# Side-chain substitutions at a modelled nanobody interface with HmoA

The target was the heme-degrading monooxygenase HmoA from *Sphaerisporangium*. Its site combined a helical surface rich in charged residues with neighbouring strands and loops.

Target sequence: MNAKDSRTQQDERRDGRARAGATRARAGARPAGEDSVYRVMVKLRIHPGMERDFERTWREIAATISRQPANLGQSLAKSPDEDGVYYIVSDWENEERFREFEHSPEHAANRMRLDPFRDPAGTSMTPMLVASRLGAQPAPGRVRVALYLNEPESDRGSVENAYHQISTTLAGRPGLRGNELLRSLRDPRRYAVLSEWDDVPTYREWERSPEHLPTTSPLARYHDKGLGIFGSYEVVAAY

Starting nanobody (VHH) sequence: EVQLVESGGGVVQPGGSLRLSCVASRITYDSYDMAWYRQTPGNQRDWLATINLYGVTFYADSVKGRFTVSRDNAKNTVYLQMNSLRPEDTALYYCRDLYFDYWGQGTLVTVSS

Predicted starting complex, target first:
């Protein structure tokens, strides 16, 4: 695990799409869902040697998708640790709007263009809700760091409360550009904190700082040791 | 929670055919990209075939031309038609939902004289 027990990331979307907002959840008081951004995270493995053509094709497709009123953003990140591994992040106003797009002729055409690049055995998709968000929209060259969390049933809602404490403390931290709390729809007890930083050295300055451990300690007991920590990865395109 | 249930396995002679089925239930967030894998004892699961939500299919070289994946979205079912079976096709066969990374329990196929 190369990330700390918590992450803080600010993430701004296109300003004209105000329906997308962070969900405020008290412990067990309000389920995340109806007003939260619906995020589809897709892990892909790209065939060796096809990475550049994949990225170019994805940029064309993502630019078009991002102009749809219901799409709130598209980004692509590359793993430094796994050859050919990428993560697509596709944000939507809600699940219904994503499913309408997913079943459209446009999506079918997009898949015909992208599927030849990817290893069909190496793809997975995780739908998530953005339960809380601070910060700017992702930008190329930034580094994303993920911290995975499990919330015990007995502590329902406590991860969101602890995250709120941390995100308030981190607001304005130099070099931190975005911070999000994500809740898995596949397993609602699983969360991730996704932070975005100017670069690796800036993240490591935070990691080594005397403020790091006291700030992140409210989340420490929820760290998902079974999944391990996915390390940092570079944003290569965003819309 | 999602459950995938494979069926249709059994014992068959070399050169024979079987049709496997994978029925998905309780999927509120259905992925239509579905795949078949197989596993022999002591080995990792081997990818065989994938069918995306539009019916486009992909195959591993080891089964191309002999196996056909298909789907019936109205029944929420994916099929694997296996022809010209060989003893090395003996394995536990799994379906997988690639979007939510769910797996079935497996169905056993035995190819022997």
């Amino acid at each position: 695990m190369n990330a700390k027990d918590s992450r803080t990331q600010q993430d701004e979307r296109r300003d004209g799409r105000a329906r997308a907002g962070a969900t405020r959840a008290r412990a067990g008081a309000r389920p995340a869902g109806e007003d939260s951004v619906y995020r589809v995270m897709v892990k892909l493995r790209i065939h060796p040697g096809m990475e550049r053509d994949f990225e170019r094709t994805w940029r064309e497709i993502a630019a078009t998708i991002s102009r749809q009123p219901a799409n709130l953003g598209q980004s692509l990140a590359k793993s430094p640790d796994e050859d050919g591994v990428y993560y697509i992040v596709s944000d939507w106003e809600n699940e219904e709007r994503f499913r309408e797009f997913e079943h459209s002729p446009e999506h079918a055409a997009n898949r015909m263009r992208l599927d030849p690049f990817r290893d069909p055995a190496g793809t997975s998709m995780t739908p998530m809700l953005v339960a809380s968000r601070l910060g700017a929209q992702p930008a190329p060259g930034r580094v994303r760091v993920a911290l995975y969390l499990n919330e015990p049933e007995s502590d329902r809602g406590s991860v969101e409360n602890a995250y709120h404490q941390i995100s308030t403390t981190l607001a304005g931290r130099p070099g931190l550009r975005g911070n999000e709390l994500l809740r898995s729809l596949r397993d609602p007890r699983r969360y991730a904190v996704l932070s975005e930083w100017d670069d690796v050295p800036t993240y490591r300055e935070w990691e080594r700082s005397p403020e790091h451990l006291p700030t992140t300690s409210p989340l420490a007991r929820y760290h998902d040791k079974g999944l391990g920590i996915f390390g940092s990865y570079e944003v290569v395109a965003a819309y | 929670e999602v459950q995938l249930v494979e069926s249709g396995g059994g014992v068959v002679q070399p050169g024979g055919s079987l049709r496997l089925s994978c029925v998905a239930s309780r999927i509120t967030y259905d992925s239509y990209d579905m795949a078949w894998y197989r596993q022999t004892p002591g080995n990792q699961r081997d990818w065989l075939a994938t069918i995306n939500l539009y019916g486009v299919t992909f195959y591993a070289d080891s089964v191309k031309g002999r196996f056909t994946v298909s789907r019936d979205n109205a029944k929420n079912t994916v099929y694997l038609q296996m022809n010209s079976l060989r003893p090395e096709d003996t394995a536990l066969y799994y379906c997988r939902d690639l979007y939510f990374d769910y797996w079935g329990q497996g169905t056993l196929v035995t190819v022997s004289s």

Residues were numbered sequentially along each chain, without an antibody numbering scheme. All structures were predicted, and each outcome came from comparing computed interfaces rather than from measurement. Each variant was made from, and judged against, the best design so far, termed the parent sequence.

## 1. Y99L + F100A

In the binder's CDR3, Tyr99 hydrogen-bonded to target Arg111 and lay against target Met125, pairing with its backbone, while Phe100 contacted target Pro127 and Arg186. With both replaced, binding was predicted to be far better, and the variant became the parent sequence.

The pose shifted. Leu99 nestled against target Met125, Pro127 and Arg186, and Ala100 took over the backbone pairing. Binder Tyr32 also reached target Met125, and binder Asp97 formed a salt bridge with target Arg186, which lost its bond to the binder's Asp101 backbone. The smaller side chains may together have let CDR3 settle more snugly along the strand.

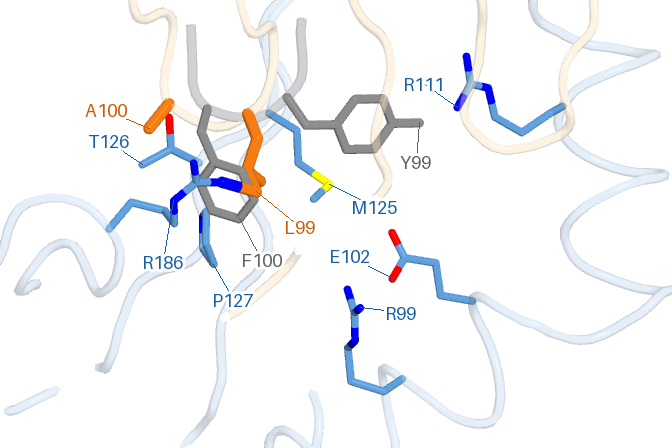
Y99L + F100A, with old side chains in gray, new ones in orange and target residues, including Arg111, Met125, Pro127 and Arg186, in blue. Throughout, dashed lines are the polar contacts of just the one model drawn; the discussion ignores those that don't recur across predictions.

## 2. S31L + R96W

Binder Ser31 in CDR1 only grazed target Arg99 and Glu102, while Arg96 in CDR3 hydrogen-bonded to the target's Ala121 backbone. Following these substitutions, the binder was expected to bind far less tightly.

No reliable pose emerged to explain the loss, although a rigid indole might have fitted poorly where a flexible arginine had reached the target loop.

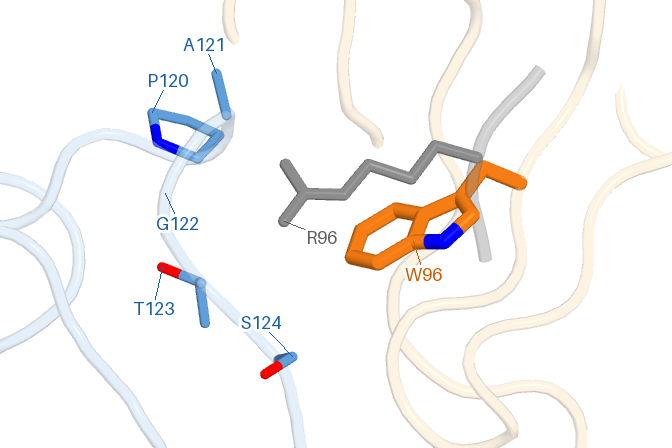
R96W beside the target segment from Pro120 to Ser124.

## 3. L99Y + A100Y

Binder Leu99 rested against target Met125, Pro127 and Arg186, and binder Ala100 paired with the Met125 backbone. With tyrosines at both positions, the modelled binder bound far worse.

It could not be placed with confidence. Restoring aromatic bulk plausibly undid the closer fit of CDR3, though neither substitution was isolated.

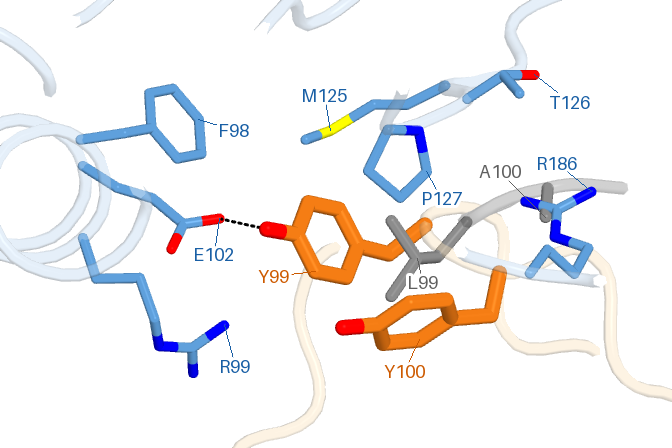
L99Y + A100Y near target Met125, Pro127 and Arg186.

## 4. Y54D + F58I

In CDR2, Tyr54 hydrogen-bonded to the backbone of target Glu102 and Ala108 and lay across His107, Ala108 and Arg111. Binder Phe58 touched target Asp115. The predicted interaction suffered greatly.

The binding geometry was uncertain. A short carboxylate probably could not cover the helix as the ring had, and may have been repelled by target Glu102.

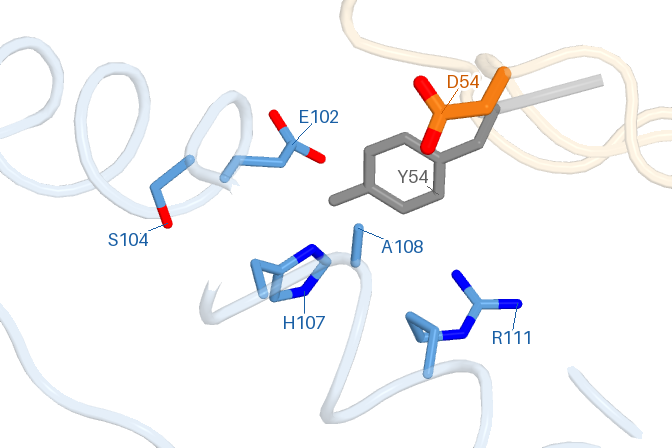
Y54D, laid onto the parent's pose, with target Glu102, His107, Ala108 and Arg111.

## 5. Y32H + Y102D

Tyr32 in CDR1 leaned on target Met125, while Tyr102 in CDR3 lay against target Arg186 and hydrogen-bonded to its backbone. With these substitutions in place, the binder was computed to fall far short of the parent sequence.

Neither new residue held a steady contact, and the pose shifted. The binder also lost the Asp97 salt bridge, the Leu99 contact with target Pro127 and the Ala100 backbone pairing, suggesting that one or both tyrosines had braced CDR3.

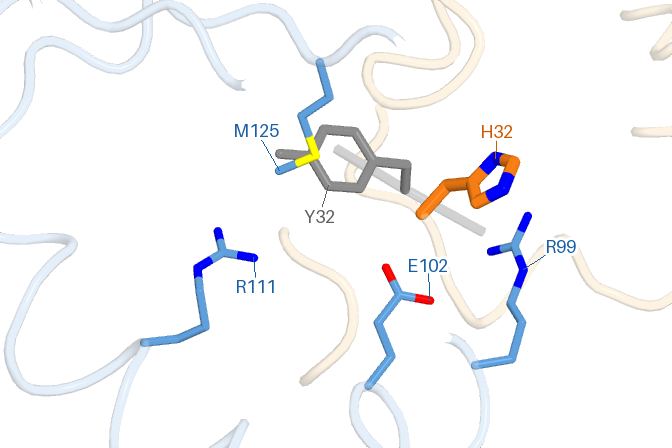
Y32H with target Arg99, Glu102, Arg111 and Met125.

## 6. S31P + L98Y

Binder Ser31 lay at the fringe of the site, near target Arg99 and Glu102. Leu98 in CDR3 touched target Thr123 and paired with the Met125 backbone. The variant showed a gain in predicted affinity and became the parent sequence.

Tyr98 kept those contacts, reached target Ala121 and hydrogen-bonded to the target's Pro120 backbone, as did binder Thr50. Pro31 made no lasting contact, and some interactions elsewhere, including the binder's Asp97 salt bridge, disappeared. Tyrosine's longer reach and polar tip offered the simplest explanation, although proline may also have stiffened CDR1.

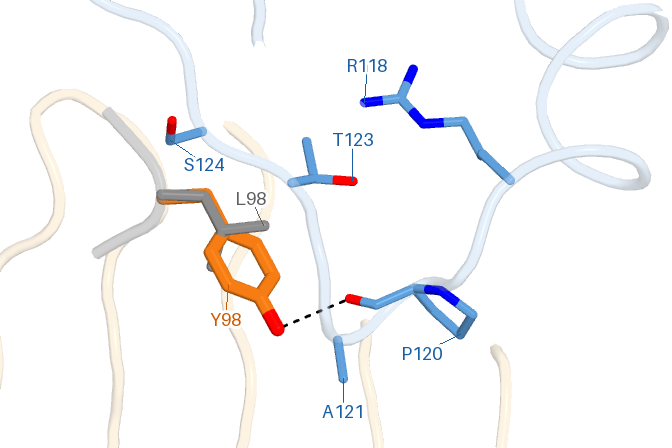
L98Y with target Pro120, Ala121 and Thr123.

## 7. Y32F + L99Y

Binder Tyr32 and Leu99 both touched target Met125, with Leu99 extending to target Pro127. Once both were replaced, binding was predicted to be far poorer.

No dependable pose was found. Tyrosine may again have crowded binder position 99, but the loss of the Tyr32 hydroxyl could also have mattered.

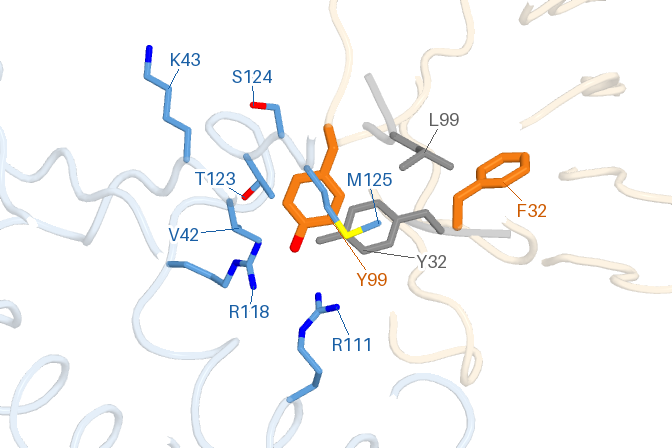
Y32F + L99Y, laid onto the parent's pose, with target Val42, Arg111, Thr123 and Met125.

## 8. Y32V + D33W

In CDR1, Tyr32 covered target Met125, and Asp33 formed a salt bridge with target Arg111. Following the substitutions, the binder was expected to hold the target much less tightly.

Its placement was unresolved. Tryptophan could not supply the charge that complemented the arginine, and valine probably lacked the reach of the tyrosine ring.

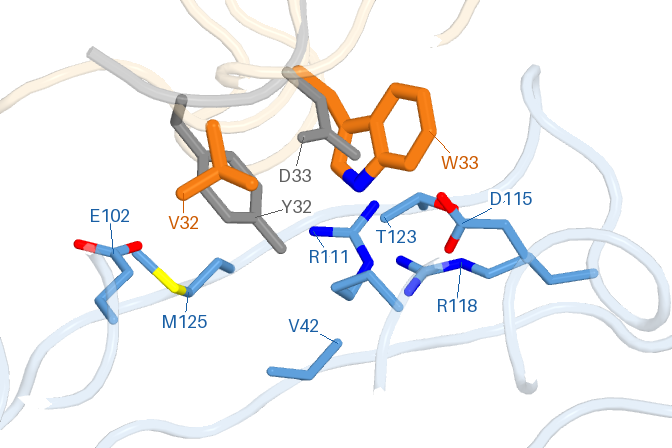
Y32V + D33W, laid onto the parent's pose, with target Arg111, Asp115, Arg118 and Met125.

## 9. D30L + Y98D

Asp30 in CDR1 formed salt bridges with target Arg99 and Arg186, despite lying near the like charges of Glu95 and Glu102. Binder Tyr98 engaged target Pro120, Ala121, Thr123 and Met125. With both replaced, the modelled binder bound far worse.

There was no trustworthy pose to inspect. Losing the salt bridges, the ring's fit against the target loop, or both could have accounted for the decline.

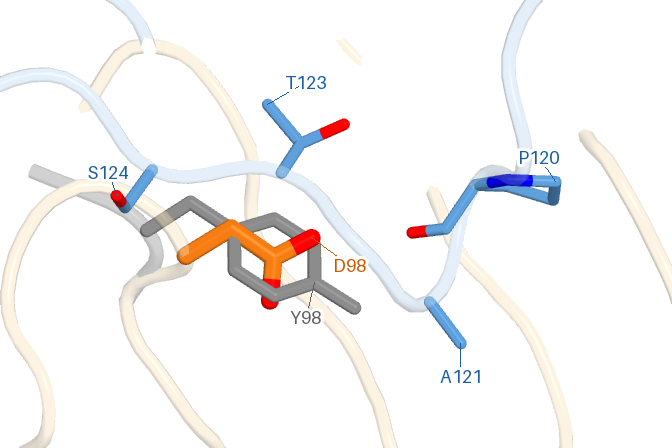
Y98D, laid onto the parent's pose, with target Pro120, Ala121 and Thr123.

## 10. L53K + Y98M

Leu53 in CDR2 rested on target Glu102, while binder Tyr98 spanned target Ala121 and Thr123 and hydrogen-bonded to the Pro120 backbone. The predicted interaction suffered.

Lys53 gained a salt bridge and a hydrogen bond with target Glu102. Met98 retained target Ala121 and the Met125 backbone pairing but lost Pro120 and Thr123. The new charge pair, which would have had to compete with water, perhaps failed to repay the loss of the tyrosine.

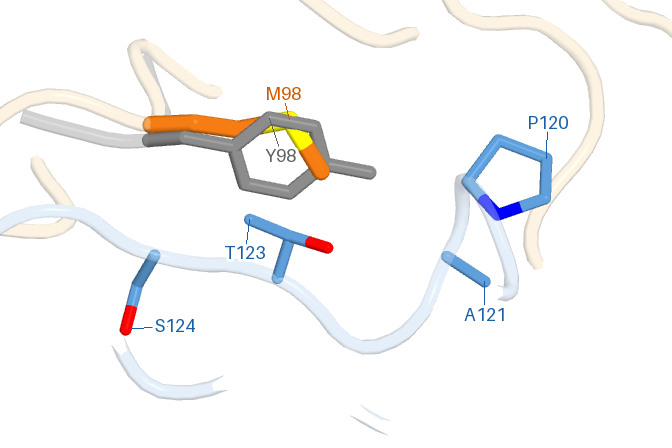
Y98M with target Pro120, Ala121 and Thr123.

## 11. L53I + L99Y

Binder Leu53 contacted target Glu102, and binder Leu99 sat against target Met125 and Pro127. With these substitutions in place, the variant greatly underperformed the parent sequence in the prediction.

It adopted no convincing pose. Every return to Tyr99 had now accompanied a large loss, which suggested that leucine suited this patch better, although a second substitution was always present.

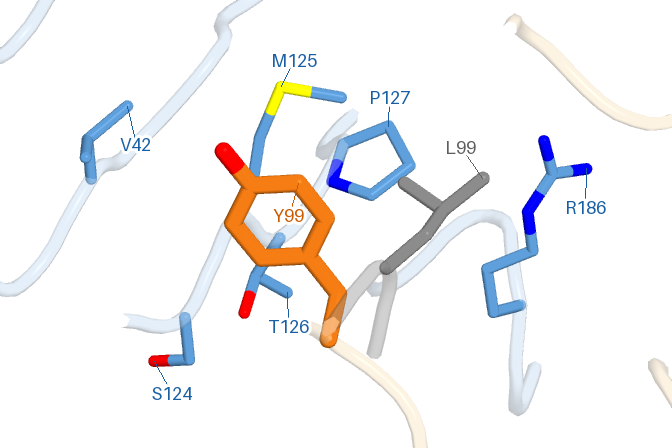
L99Y, laid onto the parent's pose, with target Met125, Pro127 and Arg186.

## 12. D30E + F58M

Binder Asp30 bridged target Arg99 and Arg186, and binder Phe58 now lay against target Pro120. After the substitutions, the binder showed a large loss in predicted affinity.

It docked differently, with Glu30 lacking a steady partner and Met58 touching target Met112 and Pro116. Conserving charge and hydrophobicity was insufficient, possibly because the parent pose depended on aspartate's length or on an aromatic ring against the proline.

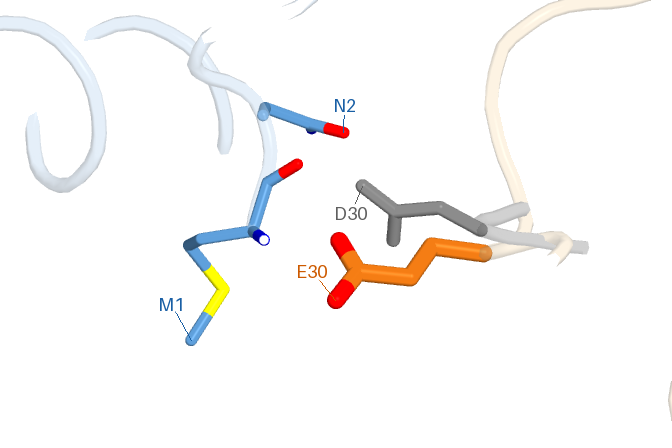
D30E, with the parent laid onto the new pose, near target Met1 and Asn2.

## 13. N52T + A100F

Asn52 in CDR2 hydrogen-bonded to target Asp115, while binder Ala100 paired with the target's Met125 backbone and touched Arg186. Binding was predicted to be comparable, and the parent sequence was retained.

Thr52 lost the hydrogen bond and only brushed the target. Phe100 preserved the backbone pairing and spread across target Thr126, Pro127, Leu185 and Arg186. The effects may have cancelled or both been small, but binder position 100 could evidently accommodate a ring in this setting.

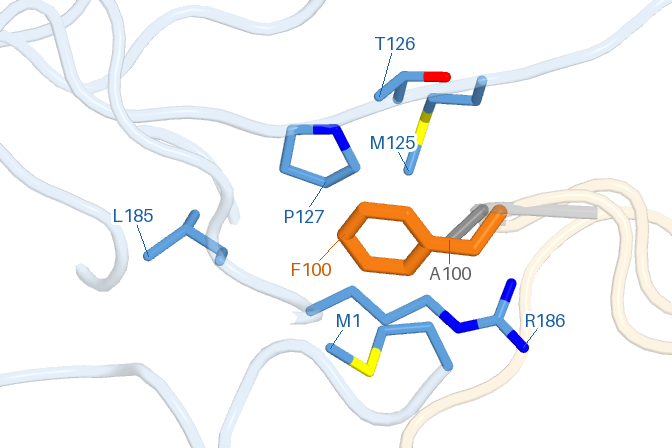
A100F with target Met125, Thr126, Pro127, Leu185 and Arg186.

## 14. D30E + Y32F

In CDR1, Asp30 paired with target Arg99 and Arg186, and Tyr32 lay on target Met125. Following these substitutions, the binder was expected to bind far less tightly.

Without a reliable pose, contacts could not explain so large an effect from such conservative changes. Each had appeared in an earlier unfavorable variant, but neither had been tested alone.

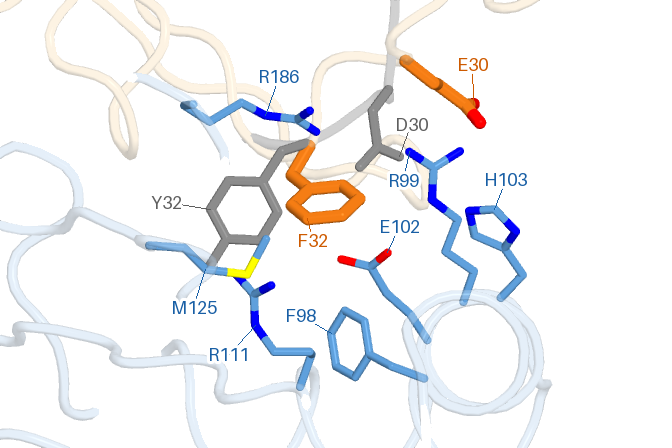
D30E + Y32F, laid onto the parent's pose, with target Arg99, Glu102, Met125 and Arg186.

## 15. Y54L + F58S

Binder Tyr54 covered target His107, Ala108 and Arg111 and hydrogen-bonded to the Glu102 backbone, while binder Phe58 met target Pro120. With both replaced, the modelled binder bound far worse.

No pose was well defined. Together with Y54D + F58I, this suggested that CDR2 needed at least one of these rings, since leaving an aliphatic side chain at either position had not sufficed.

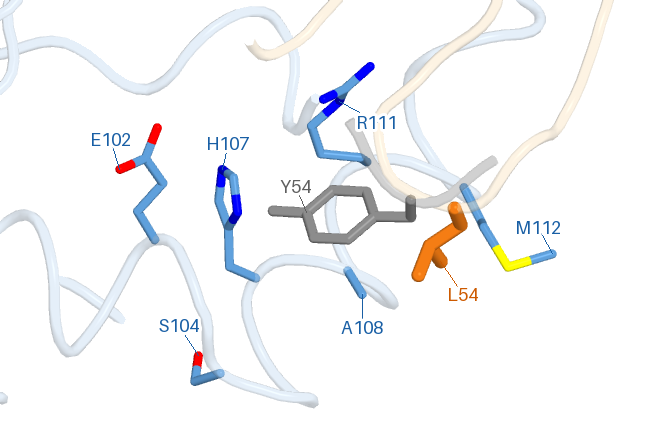
Y54L with target Glu102, His107, Ala108 and Arg111.

## The final design and the preferences of the site

The best design was variant 6, which carried S31P + L98Y + Y99L + F100A and was predicted to bind far better than the starting nanobody, with a confidently modelled interface.

Final sequence: EVQLVESGGGVVQPGGSLRLSCVASRITYDPYDMAWYRQTPGNQRDWLATINLYGVTFYADSVKGRFTVSRDNAKNTVYLQMNSLRPEDTALYYCRDYLADYWGQGTLVTVSS

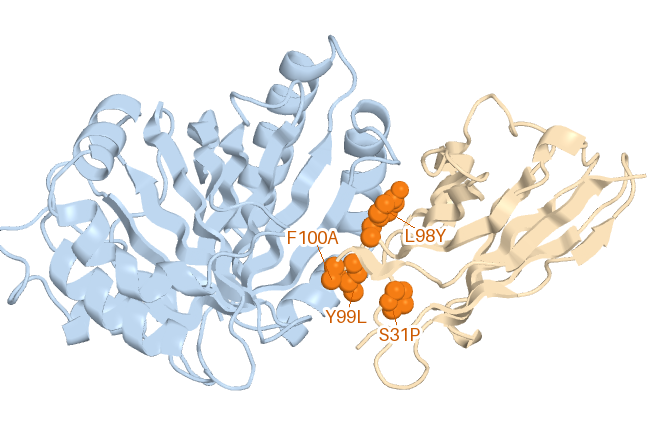
The final complex, with the target in pale blue, the binder in pale orange and side chains that differ from the start as orange spheres.

The predictions favored a CDR3 whose backbone paired with target Met125 through binder positions 98 and 100. They preferred tyrosine at 98, reaching the target's Pro120 loop, and leucine at 99, against target Met125 and Pro127. Position 100 accepted alanine or, alongside N52T, phenylalanine.

Around this core, the favored binder kept short acidic side chains at 30 and 33, facing target arginines, and aromatic ones at 32, 54 and 58, on target Met125, the His107 helix and Pro120, respectively. Binder Tyr102 held the target's Arg186 backbone, while framework Tyr37 and Trp47, never varied, met the Pro120 loop.

Because substitutions always came in pairs, these assignments remained inferences. Within that limit, the predictions argued against restoring Tyr99, stripping the CDR2 rings, replacing binder Asp33 or Arg96 with tryptophan, and assuming that conservative changes at binder positions 30 and 32 would be harmless.